Variants of an antibody Fv against an XRE family transcriptional regulator

The target, an XRE family transcriptional regulator from Enterobacterales: MSSDYEKKLKEIRVSEGLTQAEFADITGVNIGTIKNYESGNREVGLSVVDRVIKSRDFEKYTIWLMTGKTNEAAGQISPSLSPDGQERTSPSQTSRKTGTRRG

The starting Fv: VH: EVQLVQSGAEVKKPGSSVKVSCKASGGTLSNYIVSWVRQAPGQGLEWMGGIFPGFGLTNYAQKFQGRVTITADESTSTAYMELSSLRSEDTAVYYCAREPITLPEGDEPSWGQGTLVTVSS VL: NFMLTQPHSVSESPGKTVTISCTRSSGNIGHLYVYWYQQRPGSAPTTVIYRESNRPSGVPDRFSGSIDSSSNSASLTISGLKTEDEADYYCQSTDNNDNDEVFGGGTKLTVL

Predicted structure:
Amino acid sequence: MSSDYEKKLKEIRVSEGLTQAEFADITGVNIGTIKNYESGNREVGLSVVDRVIKSRDFEKYTIWLMTGKTNEAAGQISPSLSPDGQERTSPSQTSRKTGTRRG
Amino acid sequence: EVQLVQSGAEVKKPGSSVKVSCKASGGTLSNYIVSWVRQAPGQGLEWMGGIFPGFGLTNYAQKFQGRVTITADESTSTAYMELSSLRSEDTAVYYCAREPITLPEGDEPSWGQGTLVTVSS
Amino acid sequence: NFMLTQPHSVSESPGKTVTISCTRSSGNIGHLYVYWYQQRPGSAPTTVIYRESNRPSGVPDRFSGSIDSSSNSASLTISGLKTEDEADYYCQSTDNNDNDEVFGGGTKLTVL
């Protein structure tokens, strides 16, 4: 769904330990745009996804961002943290509030 | 192995539109970014825009915003670029190019042969 | 506005090494990928480096791409220079403002 991009993009930023300002600097996405999609005030535009895909630091999340899948043999991974900063590999963390150890 | 085959040369009048096609012969456009690049006579390369056909994601250069439309038809593995309100300075060779969306990739970037568009009165 | 600056021309003898620079006017060269294209006279461009350092098959390993954070630039290096390398070379990267992809002005490589 299109709303999945907003959450996934926040997961990338948080997992990388970046502020919104640092994420804006790296991706070239306007910080106001980042603030708006992370607060739920705006859906992610088409150009935001493309800029993240083409960023050296975030290219490794491309398949996960687009499909929800990974390919670790090809260096394609998911972020290590959920949008709220919880470890995704924790048995009690799977998605929004609880997450699961199985993913 | 995959060739990007573009439509033939066109001669257009000022104020009209042109639509150039780019077909991935023997391959697909899924999982690629397709870019459109033009080159005026004696000039360098100029990026116009691009598309990720699988999701309909498009980006347009600010210079062409409002005049360019980039689309794709995955069932025919064909991308299109339409440029409207043509002027004489739009005379150029128009190229398509594709690039895999991931690293490391087994697939290769490639370029179409180019389409000359001449805008003359 | 955002620019990628290349020398207008460079020249070098066969068998030698040439480096073509591509300097980013704003933002950090280390953040967004740099691409390199070769265009021989009368031909469509071909990709020689994509995403900074990857070579398509058929591009010899004497072509390499690199970045230098201190000068905020990328470089295309061609070792073992051959006369067939005589061409125009363009870099490309993503604008860190709301513009998207930008090409450098191009560098004419002459092999003397």
């Amino acid at each position: 769904m299109s709303s999945d991009y907003e959450k996934k993009l926040k997961e990338i930023r948080v997992s990388e330990g970046l502020t919104q300002a640092e994420f804006a600097d790296i991706t070239g996405v306007n910080i106001g745009t980042i603030k708006n999609y992370e607060s739920g005030n705006r859906e992610v535009g088409l150009s935001v996804v493309d800029r993240v895909i083409k960023s050296r630091d975030f290219e490794k999340y491309t398949i996960w961002l687009m499909t929800g899948k990974t390919n670790e043999a090809a260096g394609q991974i998911s972020p290590s943290l959920s949008p709220d900063g919880q470890e995704r590999t924790s048995p009690s963390q799977t998605s929004r509030k609880t997450g699961t150890r199985r993913g | 192995e995959v060739q990007l085959v573009q439509s033939g040369a066109e001669v257009k009048k000022p104020g009209s539109s042109v639509k150039v096609s780019c077909k991935a012969s023997g391959g697909t456009l899924s999982n690629y970014i397709v870019s459109w690049v033009r080159q005026a006579p004696g000039q360098g390369l100029e990026w116009m825009g691009g598309i990720f056909p699988g999701f309909g994601l498009t980006n347009y250069a600010q210079k062409f915003q409002g005049r360019v439309t980039i689309t794709a038809d995955e069932s025919t593995s064909t991308a299109y670029m339409e440029l409207s309100s043509l002027r004489s300075e739009d005379t150029a060779v128009y190229y398509c190019a594709r690039e895999p969306i991931t690293l490391p990739e087994g697939d290769e970037p490639s370029w179409g042969q180019g389409t000359l568009v001449t805008v003359s009165s | 506005n955002f620019m990628l600056t290349q020398p207008h021309s460079v020249s070098e003898s066969p068998g030698k090494t040439v480096t073509i620079s591509c300097t980013r006017s704003s933002g950090n060269i280390g953040h967004l990928y740099v691409y390199w294209y070769q265009q021989r006279p009368g031909s469509a461009p071909t990709t020689v480096i994509y995403r900074e350092s990857n070579r398509p098959s058929g591009v010899p390993d004497r072509f390499s791409g690199s970045i230098d954070s201190s000068s905020n630039s990328a470089s295309l290096t061609i070792s073992g220079l051959k006369t067939e390398d005589e061409a125009d070379y363009y870099c490309q990267s993503t604008d860190n403002n709301d513009n998207d992809e930008v090409f450098g002005g191009g560098t004419k490589l002459t092999v003397l």

Binder residues are marked VH or VL, and unmarked residues belong to the target. Numbering is sequential along each chain. Nothing here rests on measurement; structures and outcomes alike are predicted.

The site is largely helical. In the starting model, VH lies against Leu46, Ser47, Thr62, Ile63 and Met66, while VL meets a more charged surface that includes Asp25, Arg51, Lys54, Arg56 and Glu59. The starting Fv is the first running best, and a step's mutations are carried forward only if the variant outranks the running best.

Problem 1. With VL histidine 31 to arginine and VL asparagine 96 to aspartate, is the Fv predicted to bind more tightly or more loosely than the running best?

Solution. Far more loosely, in the prediction. VL His31 in CDR-L1 hydrogen-bonds to Asp25, rests against Ile26 and pairs its backbone with that of Arg56, while VL Asn96 only grazes Gly28 and Arg51. The variant cannot be placed reliably on the target, so contacts do not explain the drop, and neither mutation can be singled out.

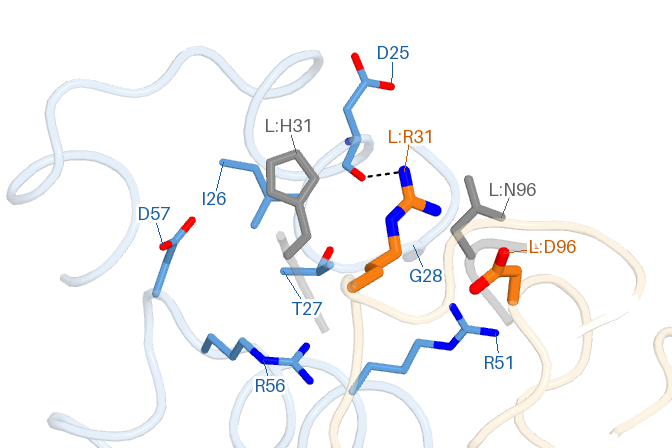
VL histidine 31 to arginine and VL asparagine 96 to aspartate near Asp25, Arg51 and Arg56, with old side chains gray, new ones orange and target residues blue. In every panel, a dashed line is a polar contact in that particular model; a bond that most other predictions lack is treated as absent in the text.

Problem 2. Are VH phenylalanine 52 to valine and VL aspartate 98 to tryptophan expected to hurt binding?

Solution. No, they are predicted to be essentially neutral. In CDR-H2, VH residue 52 trades Met66 for Leu46, another hydrophobic partner. In CDR-L3, VL Trp98 loses the aspartate's backbone hydrogen bond to Arg51 and finds no lasting contact, while VL Asn96 settles against Gly28. The gains and losses may cancel.

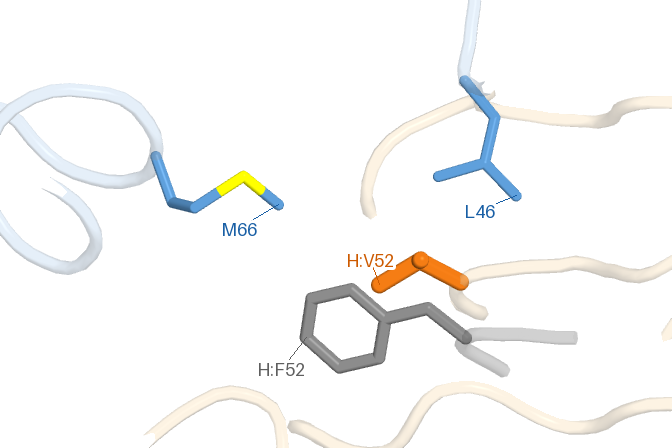
VH phenylalanine 52 to valine, with Leu46 and Met66.

Problem 3. Do VH asparagine 59 to glycine, VL arginine 51 to lysine and VL asparagine 96 to proline undermine what the running best does well?

Solution. No, predicted binding keeps pace. VH Gly59 gives up the contact with Ser47, VL Lys51 loses the arginine's salt bridge to Glu59, and VL Pro96 stays at the margin. New hydrogen bonds may compensate, between the backbones of VH Thr58 and target Leu46, and from VL His31 to Asp57.

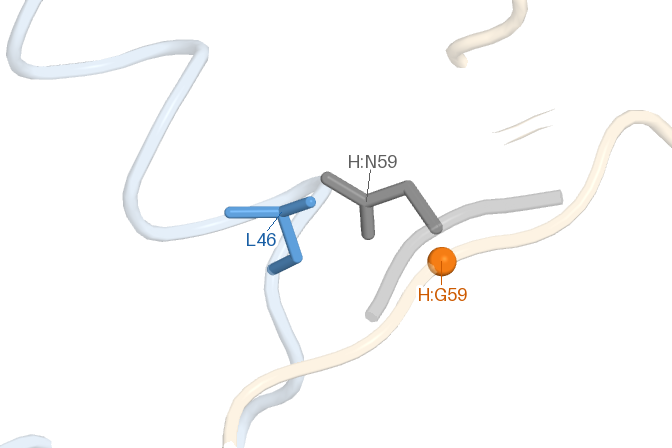
VH asparagine 59 to glycine beside Leu46, with the old binder laid onto the new pose.

Problem 4. Compared with the running best, do VH leucine 57 to asparagine and VH threonine 102 to leucine improve predicted binding?

Solution. No, predicted binding declines. Beforehand, VH Leu57 lies against Leu46 and VH Thr102 against Ile63. A polar asparagine may suit Leu46 poorly, but the variant has no dependable modelled pose, and the effects of the mutations cannot be separated.

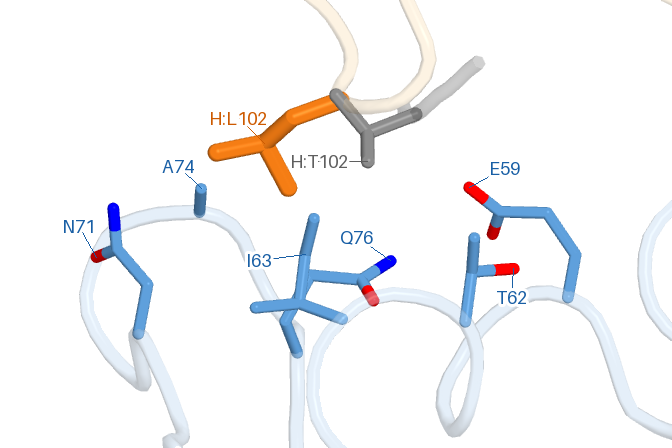
VH threonine 102 to leucine, with Glu59, Thr62 and Ile63.

Problem 5. Does the variant with VH leucine 103 to arginine and VL asparagine 97 to arginine bind more tightly or more loosely in the model?

Solution. Neither; it is predicted to bind about as well. VH residue 103 remains peripheral, near Glu59. VL residue 97 still bonds to Arg51 through its backbone, which needs no particular side chain. The pose shifts, with the binder losing packing at Ser47 and Ser55 and gaining some at Asp50 and Gly28.

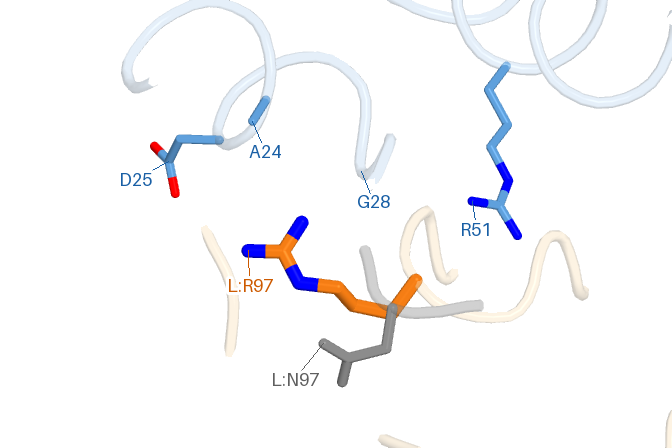
VL asparagine 97 to arginine, with Asp25, Gly28 and Arg51.

Problem 6. Would VL leucine 32 to threonine, VL glutamate 52 to tryptophan and VL threonine 94 to glutamine hurt binding?

Solution. No, the computed effect is essentially neutral. VL residue 32 leaves Ser55 and VL residue 52 loses its salt bridge to Arg56. However, VL Gln94 hydrogen-bonds to Asp50, where the threonine only brushes Lys54. The pose also shifts, moving VH Phe52 from Met66 onto Val49 and Asp50, so the losses may be tolerable only in this arrangement.

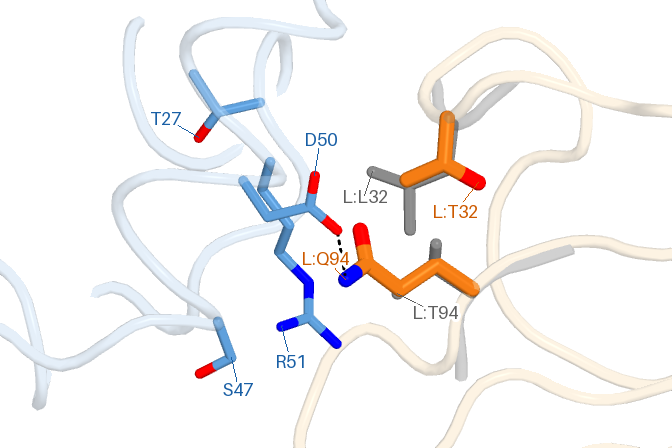
VL leucine 32 to threonine and VL threonine 94 to glutamine near Thr27, Asp50 and Arg51, with the old binder overlaid on the new pose.

Problem 7. Does VL aspartate 95 to glycine undermine the running best?

Solution. No, it builds on it, with a large predicted gain, and the variant becomes the running best. This CDR-L3 position only skims Arg51 before and after, so its own contacts do not explain the result. Elsewhere, VH Ile101 gains Ile53, VL Thr94 gains Lys54 and VL His31 bonds to Asp57, while contacts with Ser47 and Ser55 lapse. Glycine may let the loop adopt a better-fitting shape, or it may help by removing a charge with no firm partner.

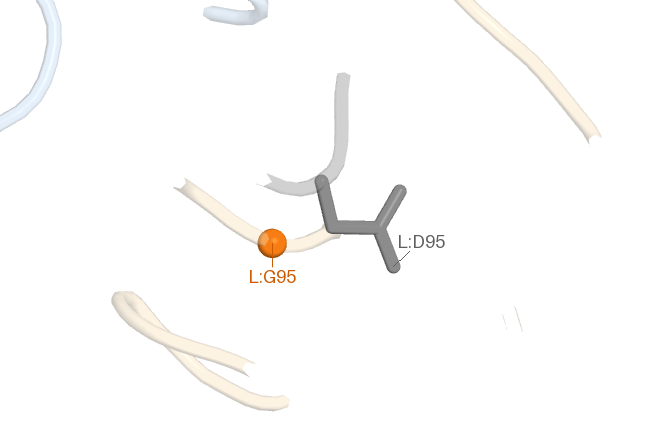
VL aspartate 95 to glycine, with no target residue near enough to be drawn.

Problem 8. With VH phenylalanine 52 to methionine and VL threonine 94 to tyrosine, is binding expected to be tighter or looser?

Solution. Tighter, in the prediction, and both mutations join the running best. VH residue 52 keeps Leu46 and exchanges Met66 for Val49, a hydrophobic patch that flexible methionine plausibly fits well. VL residue 94 keeps Arg51 and exchanges Lys54 for Gly28. VH Thr58 gains a backbone bond with Leu46 and VL Leu32 reaches Thr27, though VH Ile101 leaves Ile53 and Thr62. The credit belongs to the pair.

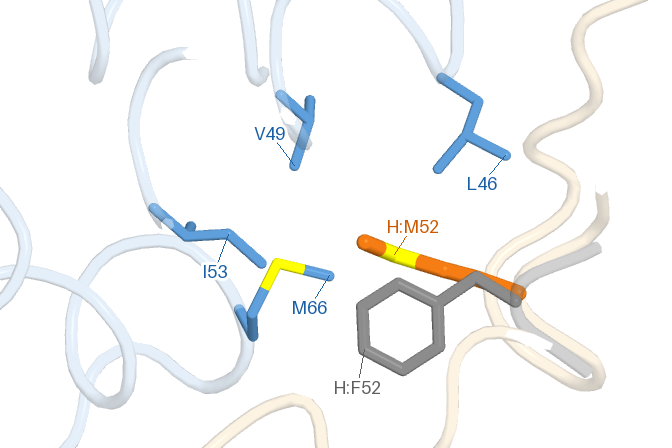
VH phenylalanine 52 to methionine, with Leu46, Val49, Ile53 and Met66.

Problem 9. Does VL leucine 32 to histidine improve on the running best?

Solution. No, computed binding declines. VL Leu32 nestles among Thr27, Arg51 and Ser55, with its backbone bonded to Arg56, whereas the histidine rests only on Gly28. Its neighbours lose backbone pairings too, VL His31 with Arg56 and VL Tyr33 with Lys54. A flat, polar ring seems to unseat CDR-L1, despite new hydrogen bonds from that loop to Asp25 and Lys54.

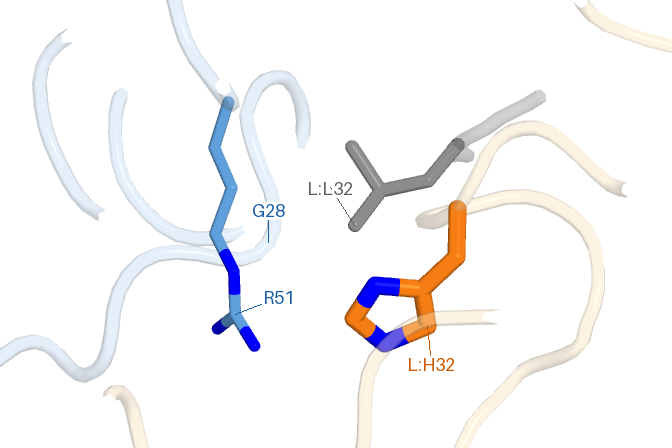
VL leucine 32 to histidine near Gly28 and Arg51, with the old binder laid onto the new pose.

Problem 10. Is VH glutamate 99 to glutamine expected to hurt binding?

Solution. Yes, predicted binding suffers. VH Glu99 in CDR-H3 forms a salt bridge with Lys54, although it also sits near the like-charged Asp50. Glutamine, similar in size but neutral, offers Lys54 only a hydrogen bond, and contacts of VH Thr102 with Ile63 and VL Tyr35 with Lys54 disappear. The attraction to Lys54 apparently outweighs the repulsion from Asp50.

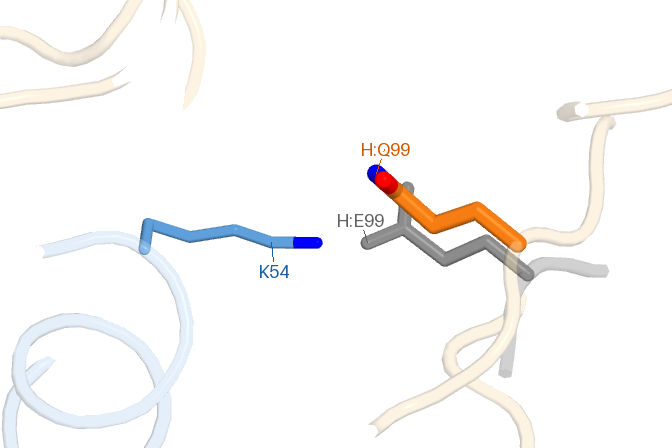
VH glutamate 99 to glutamine, with Lys54.

Problem 11. Does VL leucine 32 to tyrosine undermine what the running best does well?

Solution. Yes, it undermines predicted binding severely. The tyrosine lies against Gly28 and Arg51, giving up the leucine's hold on Thr27, Ser55 and Arg56. As with histidine, the neighbouring backbone pairings with Lys54 and Arg56 break. This suggests that a rigid ring does not fit here while CDR-L1 stays seated, and that a larger ring costs more.

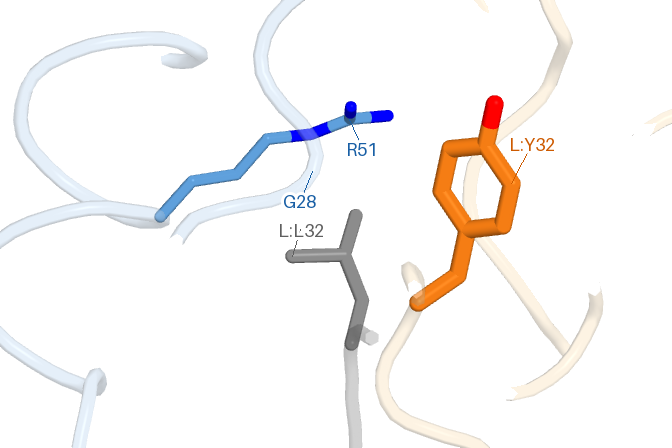
VL leucine 32 to tyrosine near Gly28 and Arg51, with the old binder overlaid on the new pose.

Problem 12. Compared with the running best, do VH threonine 102 to phenylalanine, VL glutamate 52 to aspartate and VL tyrosine 94 to leucine improve binding?

Solution. Yes, predicted binding improves, and all three are carried forward. Where VH Thr102 meets only Ile63, VH Phe102 spreads over Thr62, Ile63 and Met66, a largely nonpolar surface that should suit its ring. VL Asp52 preserves the salt bridge to Arg56, and VL Leu94 keeps Arg51 while trading Gly28 for Lys54. CDR-L3 also rearranges, with VL Asn97 and VL Asp98 bonding to the backbone of Gly28 as some bonds to Ser47 and Arg51 are lost. No single mutation can claim the gain.

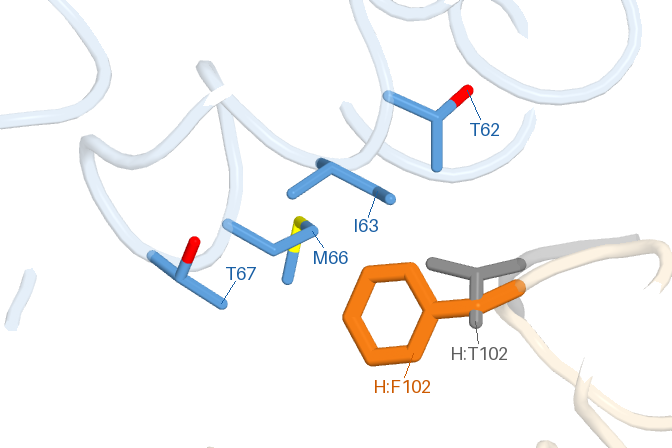
VH threonine 102 to phenylalanine, with Thr62, Ile63, Met66 and Thr67.

Problem 13. Does VH glutamate 105 to leucine make modelled binding tighter or looser?

Solution. Neither; the variant is predicted to bind about as well. VH Glu105 has no stable partner on the target, and the leucine merely brushes Ile63. VL Tyr33 gains a hydrogen bond to Glu59, but the mutated position seems too peripheral for added hydrophobicity to matter.

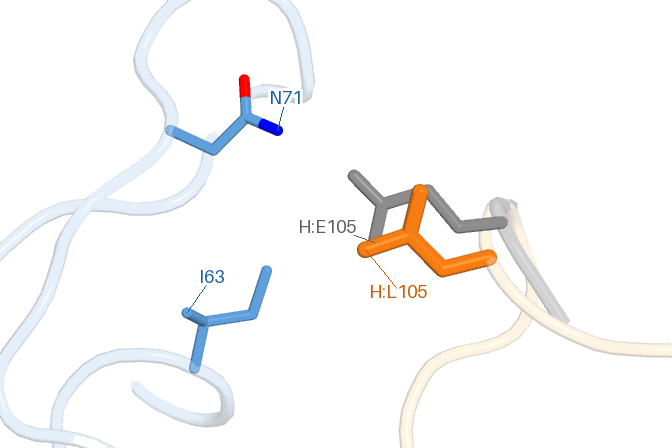
VH glutamate 105 to leucine, with Ile63 and Asn71.

Problem 14. Would VL isoleucine 29 to leucine, VL leucine 32 to glutamate and VL aspartate 98 to asparagine hurt binding?

Solution. Yes, binding is predicted to suffer. VL residues 29 and 32 keep their backbone bonds to Arg56, but the charged VL Glu32 loses the packing against Thr27 and Ser55. VL Asp98 hydrogen-bonds to Gly28, Asn30 and Thr33, whereas VL Asn98 hardly reaches Asn30. VL His31 also switches its bond from Asp25 to Asp57. Any of these changes could contribute.

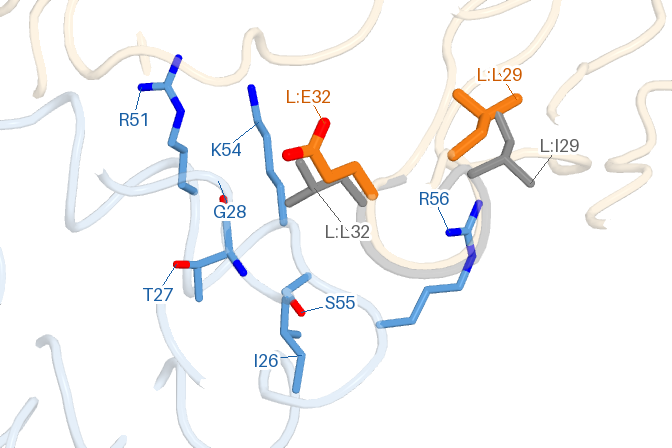
VL leucine 32 to glutamate and VL isoleucine 29 to leucine, with Thr27, Ser55 and Arg56.

Problem 15. Does VH asparagine 59 to arginine undermine the running best?

Solution. Yes, and the predicted loss is large. Both side chains lie against Leu46 and Ser47, but the arginine brings a positive charge close to the target's Arg51. VL His31 also loses its bond to Asp25. Since glycine is tolerated here alongside the other mutations of step 3, repulsion is a likelier cause than a need for asparagine.

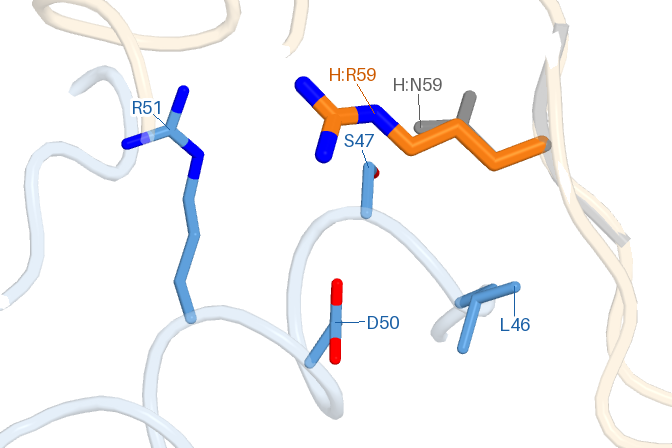
VH asparagine 59 to arginine, with Leu46, Ser47, Asp50 and Arg51.

Problem 16. Does VL histidine 31 to tyrosine improve binding over the running best?

Solution. No, predicted binding is on a par. Tyrosine reproduces the hydrogen bond to Asp25, the contact with Ile26 and the backbone pairing with Arg56, and adds packing against Asp25. One hydrogen-bonding ring appears able to stand in for the other.

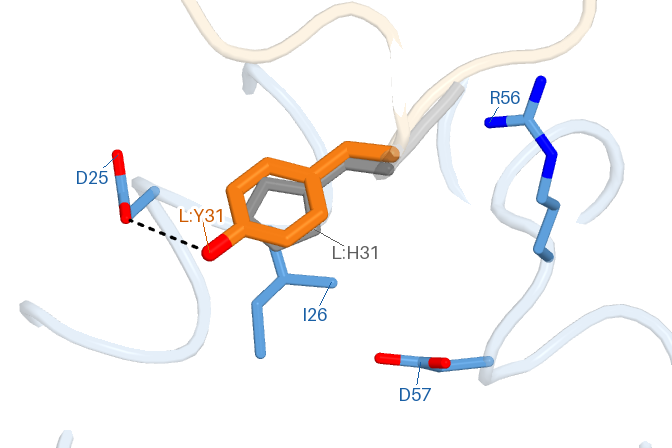
VL histidine 31 to tyrosine, with Asp25, Ile26, Arg56 and Asp57.

Problem 17. With VH glutamate 99 to aspartate, VL asparagine 99 to aspartate and VL glutamate 101 to tyrosine, is the Fv expected to bind more tightly or more loosely?

Solution. Neither; computed binding is about the same. VH Asp99 keeps the salt bridge to Lys54, consistent with charge mattering more than length there, and VL Asp99 keeps the backbone bond to Arg51. VL Tyr101 replaces a like-charge approach to Asp50 with hydrogen bonds to Asp50 and Lys54. That looks favorable, and the contacts do not explain why no gain follows.

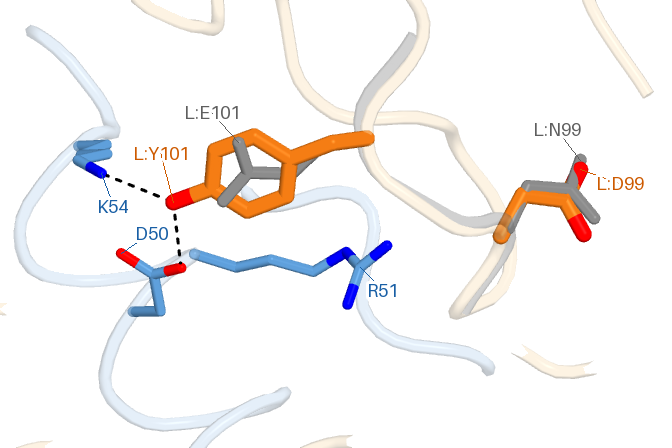
VL glutamate 101 to tyrosine and VL asparagine 99 to aspartate, with Asp50, Arg51 and Lys54.

The overall best is the variant from step 12, predicted to bind far better than the start and modelled with a confident interface. It differs from the start by VH Met52, VH Phe102, VL Asp52, VL Leu94 and VL Gly95.

Its sequence: VH: EVQLVQSGAEVKKPGSSVKVSCKASGGTLSNYIVSWVRQAPGQGLEWMGGIMPGFGLTNYAQKFQGRVTITADESTSTAYMELSSLRSEDTAVYYCAREPIFLPEGDEPSWGQGTLVTVSS VL: NFMLTQPHSVSESPGKTVTISCTRSSGNIGHLYVYWYQQRPGSAPTTVIYRDSNRPSGVPDRFSGSIDSSSNSASLTISGLKTEDEADYYCQSLGNNDNDEVFGGGTKLTVL

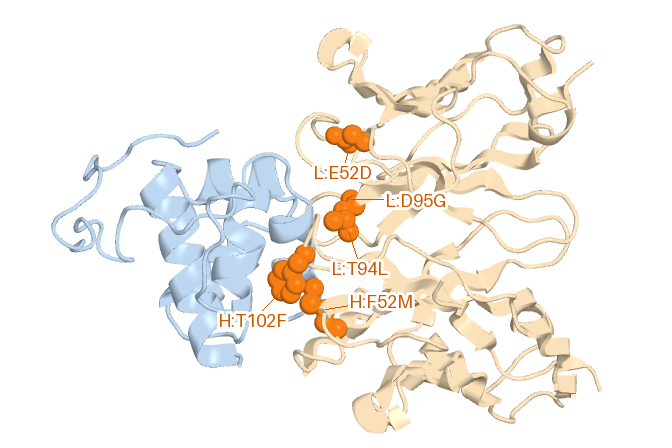
The whole final complex, with the target pale blue, the binder pale orange and side chains that differ from the start as orange spheres.

Against this target, the predictions favor hydrophobic VH side chains on the nonpolar helical surfaces: VH Met52 and VH Leu57 on Leu46 and Val49, VH Phe55 on Met66, and VH Phe102 across Thr62, Ile63 and Met66. Support for these comes from modelled contacts and combined mutations. On the charged surface, the predictions favor an acid at VH 99 facing Lys54, and the best design also pairs an acid at VL 52 with Arg56.

They also favor a CDR-L1 whose backbone stays bonded to Lys54 and Arg56, with histidine or tyrosine at VL 31 and leucine at VL 32. In CDR-L3, glycine at VL 95 gives the only gain traceable to a single mutation, and VL Asp98 ties the loop to Gly28, Asn30 and Thr33. The predictions argue against histidine or tyrosine at VL 32, a neutral amide at VH 99, and arginine at VH 59 beside the target's Arg51.